# Interface substitutions in a nanobody designed against L antigen family member 3

A helix-borne methionine of L antigen family member 3, the target, marked one end of the binding site, where three side chains from the starting nanobody's CDR1 met it. The site extended from there across a hydrophobic surface formed by helices and a strand, bordered by acidic residues.

Target sequence: MATSHGSTNMQREPSVNHATGKLEFSLDVPFPSGREAAIALRSLSPDKEPRKGGITKEMTVTGNTLSVRWTAEEARILRVSVNSFMDHLSLVLETMEMFSSPFSQ

Starting nanobody: AVQLQASGGGFVQPGGSLRLSCAASGFFLKLYSMGWFRQAPGKEREFVSYISLSGSRTYYEDSVKGRFTISRDNSKNTVYLQMNSLRAEDTATYYCAARLPYARSYGEEEYKYWGQGTQVTVSS

Predicted complex (target, then binder):
């Protein structure tokens, strides 16, 4: 299996919750302050996870950090969801940086 | 642990080329705009180059424009600095750094993760 093609580019491996049998993964993204983290959270809230596959995604802001937690029944579904979120988050961050950047020219 | 590892430095003659690499572990580099900085002995650390999250926007300190090229490969969690037409004044320790998302300035105080540096020495 080719594991070097983006699909294994997660910085932490998913873990198995022995109480539920589901896979879990989390992502923590620090911001300069809670204000920016909250803006990011609001920008991402319209996105809904697919209903299939037993997947959940929860986003919270604690202090200056946006925290995201997934649970999923299968690794493939989890990987797809995490990669999709990462793509969307990076687009949101790039867009917001463009409008607030001193290099905005 | 969160780390940036800069590498690729060395000795080179004036006019030569080097390619620096900056590999990230413990976080997703694609969520951060990135910068290269350098510090010569006895001098303040100075900005060299910047690249946006997607790689679509880049900026260079005037003395390196046209000679240095910053790039990124998010699938390898790595940023590069290609340095061509090197001069003695480019001699320095080069540091890569990851800038906080939504930071409001481009001063080095807005960069959260820093590499240990790699030495570039340009001498005949």

The structures and the effects on binding described here all came from computation, not from experiment. Numbering is sequential along each chain and follows no antibody scheme. Residues belong to the nanobody unless attributed to the target. Each candidate was made from, and compared with, the baseline, meaning the best design up to that point.

## Ser52Lys

With Ser52Lys in CDR2, the nanobody was predicted to bind far worse. Ser52 had hydrogen-bonded to target Glu94, whereas the lysine candidate could not be placed reliably on the target. Although its charge complemented this acidic patch, lysine may have been too long for the space.

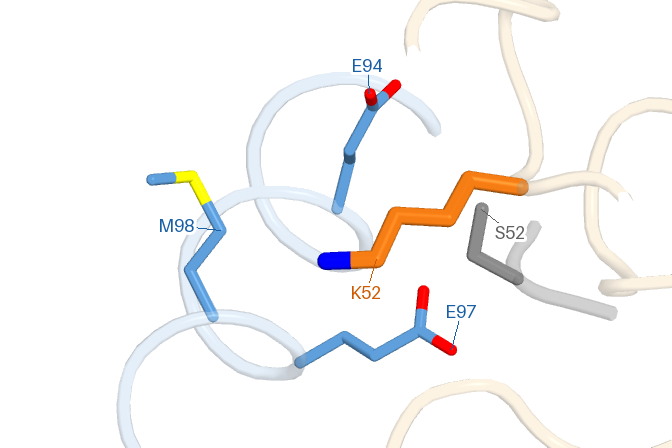
Ser52Lys is shown with target Glu94, Glu97 and Met98, with the old side chain in gray, the new one in orange and target residues in blue. These views use one predicted model apiece and draw its polar contacts as dashes; the text follows the consensus of the predictions, so the two can differ.

## Lys30Ile

The CDR1 substitution Lys30Ile was computed to be unfavorable. Lysine had rested against target Met86 and formed a salt bridge with target Asp87, while isoleucine touched only target Ser90. A short, branched hydrocarbon apparently could not replace a flexible chain with a charged tip.

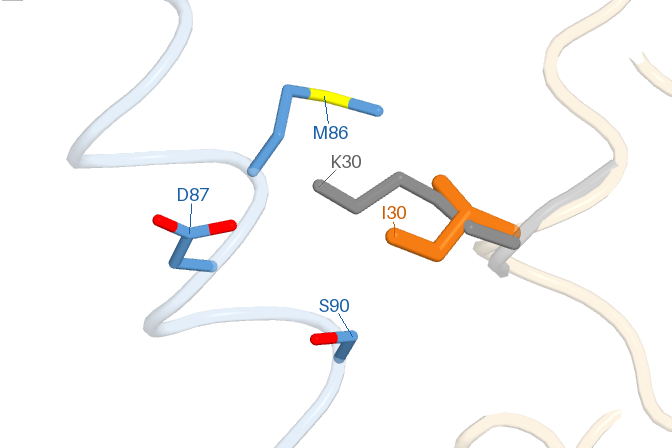
Lys30Ile is shown with target Met86, Asp87 and Ser90.

## Phe28Tyr

Phe28Tyr, also in CDR1, was expected to give a weaker binder. Phenylalanine had nestled among target Asn9, Met10, Phe25, Leu27 and Met86. Tyrosine contacted only target Gln11 and Met86, and Leu100 lost contact with target Pro32. The added hydroxyl probably fitted poorly in this largely nonpolar cluster.

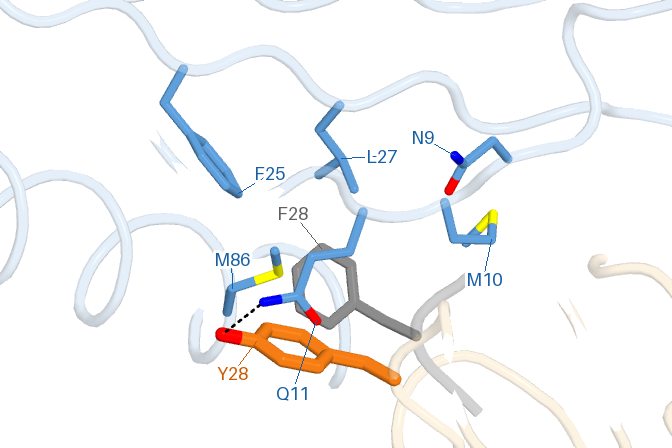
Phe28Tyr is shown with target Asn9, Met10, Gln11, Phe25, Leu27 and Met86.

## Lys30Arg

The Lys30Arg candidate was predicted to bind better and became the baseline. Arginine preserved the contact with target Met86 and the salt bridge with target Asp87. It added a hydrogen bond to target Ser90, which Leu31 no longer touched. The guanidinium group plausibly helped by supplying more hydrogen-bond donors with the same charge.

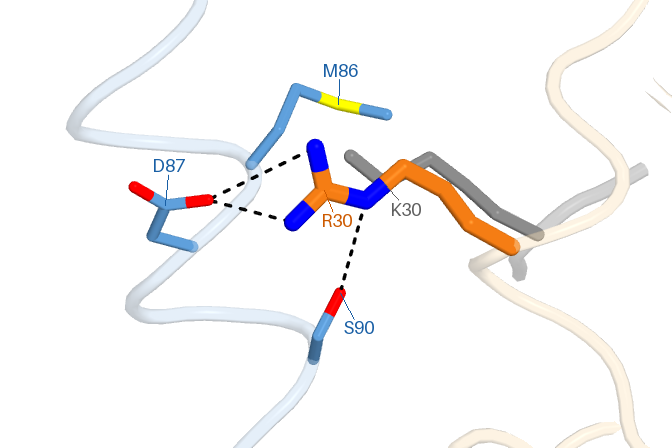
Lys30Arg is shown with target Met86, Asp87 and Ser90.

## Ala103Ser

Ala103Ser in CDR3 was predicted to be tolerated, leaving binding about the same, and was not retained. Alanine had grazed target Pro32 and Ser100, and serine grazed only the proline. Phe28 gained a contact with target Gln11. Position 103 seemed too peripheral for a hydroxyl to matter.

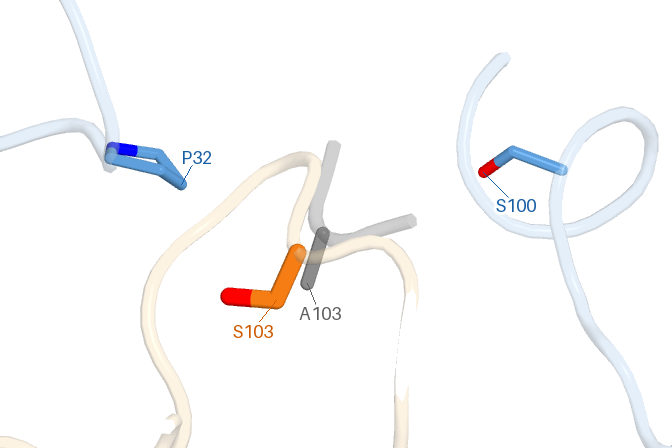
Ala103Ser is shown with target Pro32 and Ser100.

## Ser52Lys and Ser105Phe

Pairing Ser52Lys with Ser105Phe in CDR3 made the nanobody less likely to bind, by the model. Position 52 exchanged its hydrogen bond to target Glu94 for packing against target Glu97, while Phe105 found no stable partner. The nanobody shifted, gaining contacts with target Asn9 and Gln11 but losing those of Ser56 with target Glu94 and Pro101 with target Phe31. The contacts did not explain why the penalty was milder than for Ser52Lys alone.

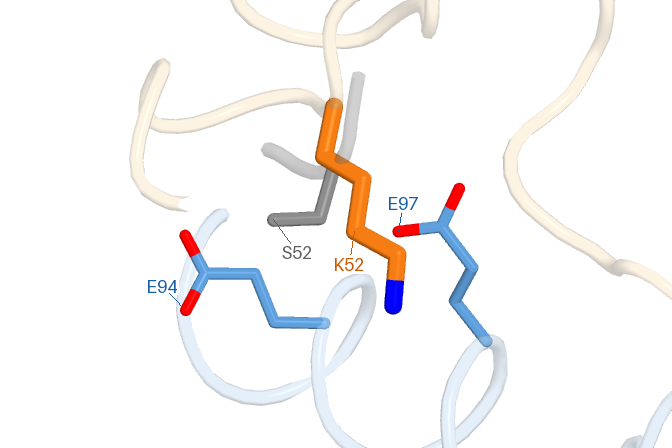
Ser52Lys is shown with target Glu94 and Glu97.

## Ser33Ala

Ser33Ala in CDR1 was predicted to be damaging. Serine had hydrogen-bonded to target Glu97, which alanine scarcely reached. Loss of the hydroxyl was the likely cause, and a new contact between Phe28 and target Gln11 did not make up for it.

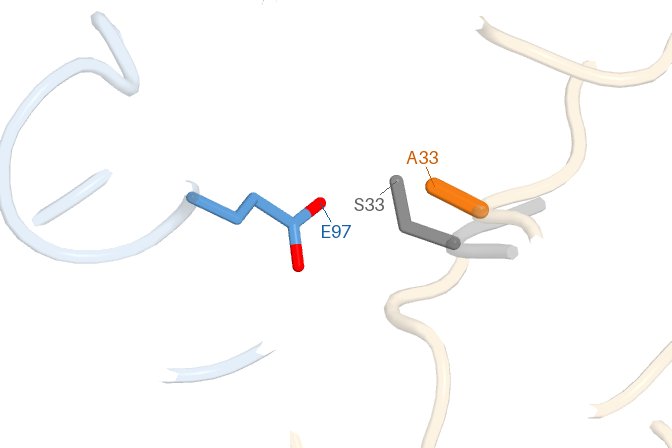
Ser33Ala is shown with target Glu97.

## Phe28Asp

The candidate carrying Phe28Asp was expected to be a much weaker binder. In the baseline, Phe28 lay against target Asn9, Leu27 and Met86, with a backbone hydrogen bond to the asparagine. With aspartate, no dependable binding arrangement emerged. A small carboxylate, costly to strip of water, presumably could not stand in for the ring.

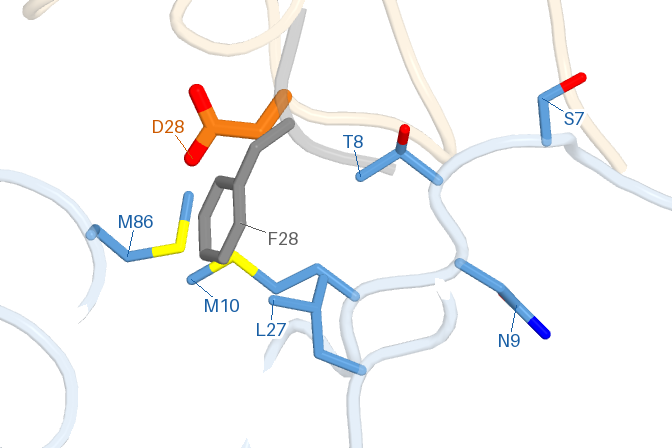
Phe28Asp is shown with target Ser7, Thr8, Asn9, Met10, Leu27 and Met86.

## Gly26Asp, Ser52Gly and Arg57Asn

Together, Gly26Asp in CDR1 and Ser52Gly and Arg57Asn in CDR2 were computed to be highly unfavorable. Positions 26 and 57 made only glancing contacts before and after. The nanobody moved, however, and positions 52, 54 and 56 all lost their hydrogen bonds to target Glu94. Losing this network probably outweighed new packing by Leu53, Pro101 and Tyr102, though no single substitution could be blamed.

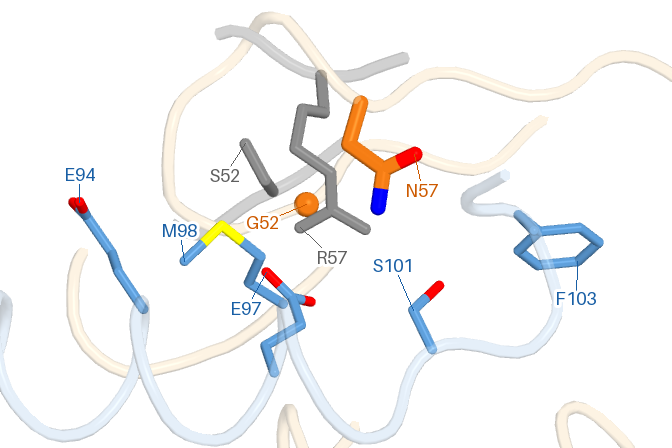
Arg57Asn and Ser52Gly are shown with target Glu94, Glu97, Met98, Ser101 and Phe103.

## Phe28Gln and Leu53Ser

With Phe28Gln and the CDR2 substitution Leu53Ser, the nanobody was far less likely to bind, by the model. Phe28 had lain against target Leu27 and Met86, and Leu53 against target Leu93, but the candidate's position on the target was uncertain. Both substitutions put polar groups at hydrophobic contacts, so either or both could have been responsible.

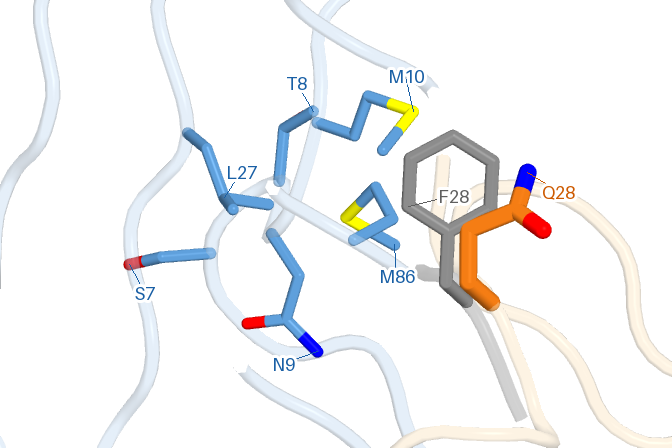
Phe28Gln is shown with target Ser7, Thr8, Asn9, Met10, Leu27 and Met86.

## Phe27Leu, Leu31Ile and Glu110Thr

Phe27Leu and Leu31Ile in CDR1, combined with Glu110Thr in CDR3, were predicted to be advantageous, and all three joined Arg30 in the baseline. Ile31 kept leucine's contacts with target Met86, Leu89 and Leu93 and also reached target Val29 on the strand. Position 27 gave up its packing against target Asn9, while Phe28 and framework Asn77 engaged target Gln11, the latter through a hydrogen bond. Thr110 had no consistent partner. A closer fit around CDR1 was a plausible explanation, but the contributions were not separated.

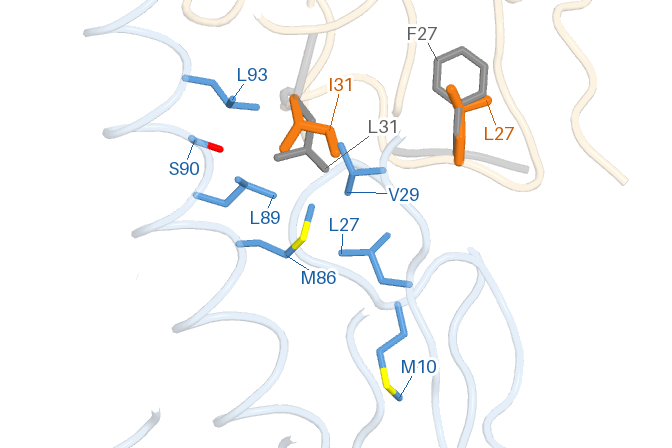
Leu31Ile and Phe27Leu are shown with target Met10, Leu27, Val29, Met86, Leu89, Ser90 and Leu93.

## Leu100Pro

Leu100Pro in CDR3 was predicted to be severely damaging. Leucine had covered target Pro30, Phe31 and Pro32, and no trustworthy complex was obtained with proline. A second proline beside Pro101 may have distorted the loop as well as removing hydrophobic surface.

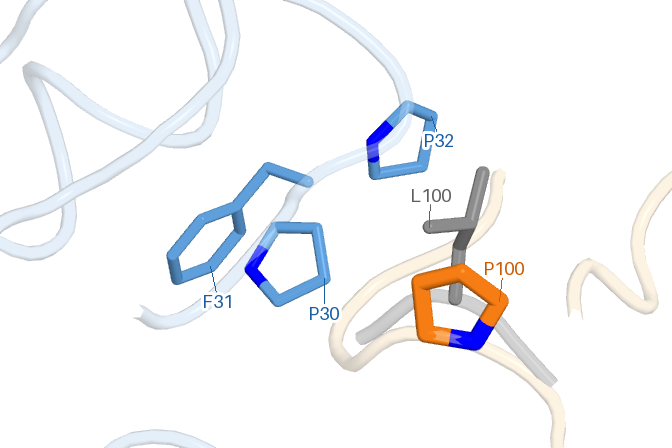
Leu100Pro is shown with target Pro30, Phe31 and Pro32.

## Ser33Met

The Ser33Met candidate was predicted to bind far worse. Serine only brushed target Glu97 in this baseline, whereas methionine pressed against it. Ser52 gained a hydrogen bond to target Glu94, but Phe28, Asn77 and Pro101 lost packing against target Phe25, Gln11 and Phe31, respectively. These scattered losses suggested that the bulkier side chain disturbed how the nanobody sat.

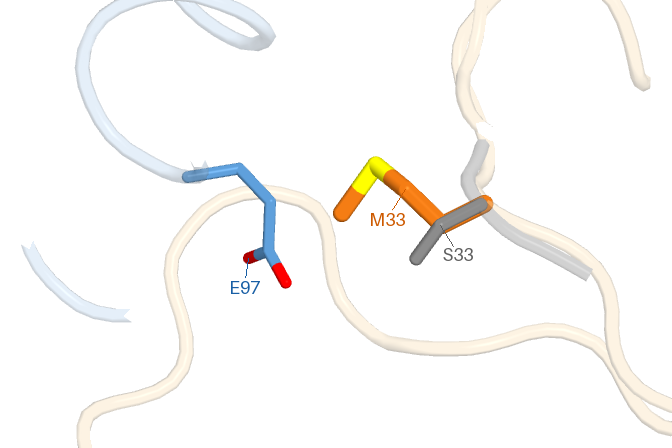
Ser33Met is shown with target Glu97.

## Ser52Asn and Tyr102Val

Combining Ser52Asn with Tyr102Val in CDR3 was expected to give a stronger binder, and both were carried forward. Valine retained tyrosine's contacts with target Phe31, Glu36 and Met96, lost target Ile39, and gained packing and a backbone hydrogen bond with target Glu97. Position 52 touched the target only lightly before and after. Hydrogen bonds from Tyr50 to target Glu97 and from Ser56 to target Glu94 disappeared. The smaller valine may have let CDR3 approach the helix, although neither substitution was tested alone.

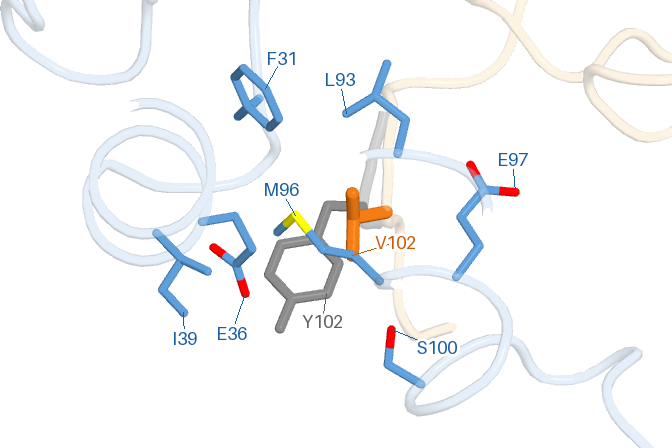
Tyr102Val is shown with target Phe31, Glu36, Ile39, Leu93, Met96, Glu97 and Ser100.

## Phe28Tyr, Tyr32Ile and Lys112Arg

Phe28Tyr and Tyr32Ile in CDR1, with Lys112Arg in CDR3, were computed to be strongly unfavorable. Tyr28 again contacted only target Gln11 and Met86, abandoning target Met10, Phe25 and Leu27. Ile31 and Ile32 picked up target Met10, but Ile31 lost target Val29, Asn77 lost target Gln11, and position 112 lost target Pro30. Given its earlier effect alone, Phe28Tyr probably contributed.

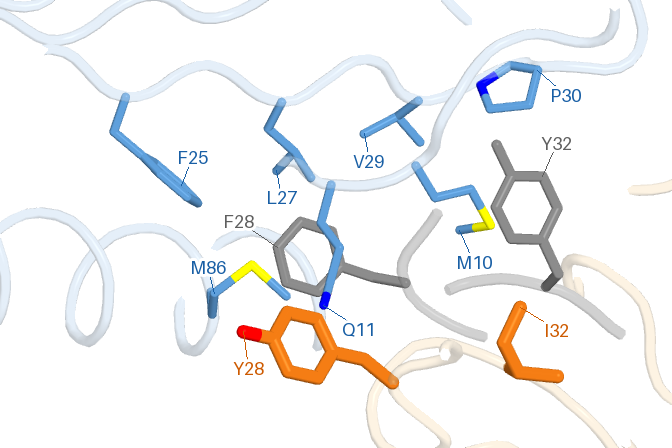
Phe28Tyr and Tyr32Ile are shown with target Met10, Gln11, Phe25, Leu27, Val29, Pro30 and Met86.

## Arg99Ile, Val102Tyr and Tyr106Arg

The CDR3 substitutions Arg99Ile, Val102Tyr and Tyr106Arg left the nanobody less likely to bind, by the model. The restored Tyr102 touched more residues and hydrogen-bonded to target Glu36, but lacked valine's backbone bond to target Glu97. Arg106 reached target Phe103, and position 99 had no persistent contact in either form. Despite other gains, packing by Asn77, Pro101 and Tyr113 was reduced. These mixed changes did not clearly explain the result.

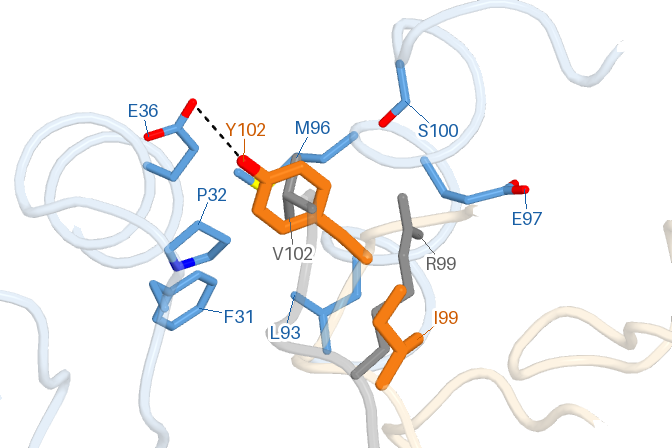
Val102Tyr and Arg99Ile are shown with target Phe31, Pro32, Glu36, Leu93, Met96, Glu97 and Ser100.

## Phe28Leu, Leu53Ile and Tyr59Asn

A candidate with Phe28Leu and the CDR2 substitutions Leu53Ile and Tyr59Asn was predicted to bind about as well as the baseline, which was kept. Leu28 held only target Met10 and Met86, Ile53 added target Ser90 to leucine's contacts, and Asn59 made no lasting contact. Arg99 gained a salt bridge with target Glu97. Leucine's nonpolar character, or the gains elsewhere, may have cushioned the loss of the ring.

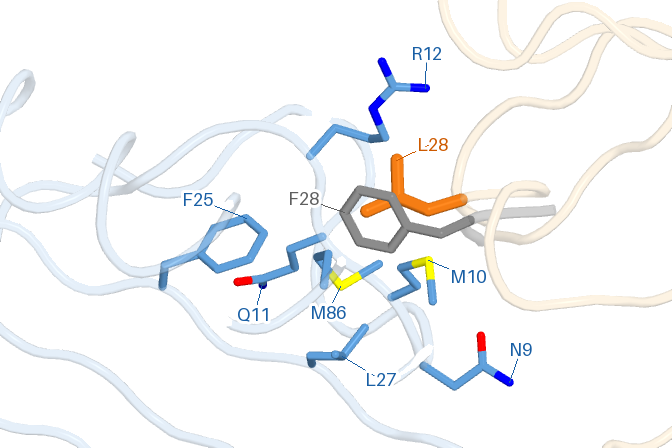
Phe28Leu is shown with target Asn9, Met10, Gln11, Arg12, Phe25, Leu27 and Met86.

## Leu27Phe

The reversion Leu27Phe was computed to be unfavorable, so leucine stayed. Both side chains merely skimmed target Gln11. Elsewhere, Tyr50 regained its hydrogen bond to target Glu97, but Val102 lost its contacts with that residue and Tyr113 left target Pro30. The preference for leucine therefore seemed indirect, perhaps arising from the shape of CDR1.

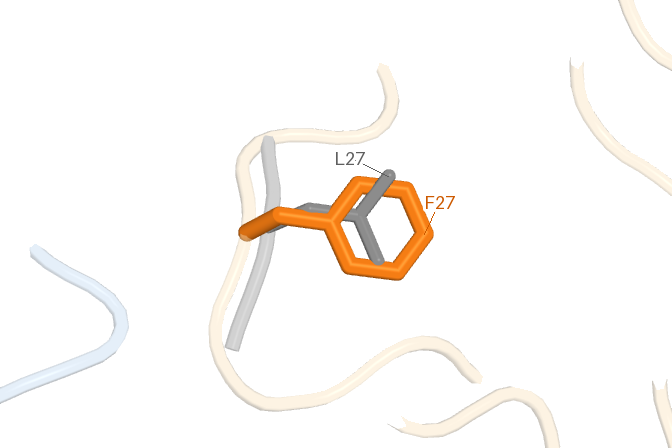
Leu27Phe is shown with no target residue near enough to be drawn.

## The final design and what the target favored

The best design carried Phe27Leu, Lys30Arg, Leu31Ile, Ser52Asn, Tyr102Val and Glu110Thr. It was predicted to bind far better than the starting nanobody, and its interface was modelled with moderate confidence.

Final nanobody: AVQLQASGGGFVQPGGSLRLSCAASGLFLRIYSMGWFRQAPGKEREFVSYINLSGSRTYYEDSVKGRFTISRDNSKNTVYLQMNSLRAEDTATYYCAARLPVARSYGEETYKYWGQGTQVTVSS

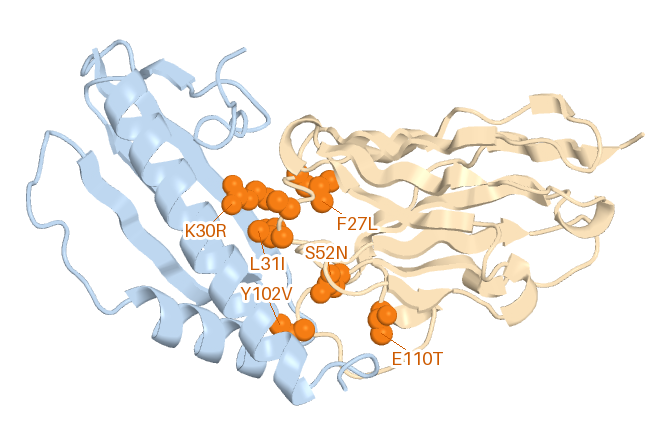
The final complex is shown with the target in pale blue, the nanobody in pale orange and the side chains that differ from the start as orange spheres.

The predictions favored nonpolar side chains across the hydrophobic part of the site. Phe28 sat among target Met10, Phe25, Leu27 and Met86, Ile31 bridged strand and helix, and Leu53 met target Leu93. In CDR3, Leu100 and Pro101 covered target Pro30 through Pro32. A compact valine appeared to suit position 102, although it was assessed only in combinations, and leucine was preferred to phenylalanine at position 27.

Along the acidic edge, the predictions favored arginine at position 30 for target Asp87, serine at position 33 for target Glu97, and small polar residues at positions 52 and 54 near target Glu94. They argued against polar or charged groups at position 28, isoleucine in place of the positive charge at 30, removing the hydroxyl or adding bulk at 33, lysine at 52 and proline at 100.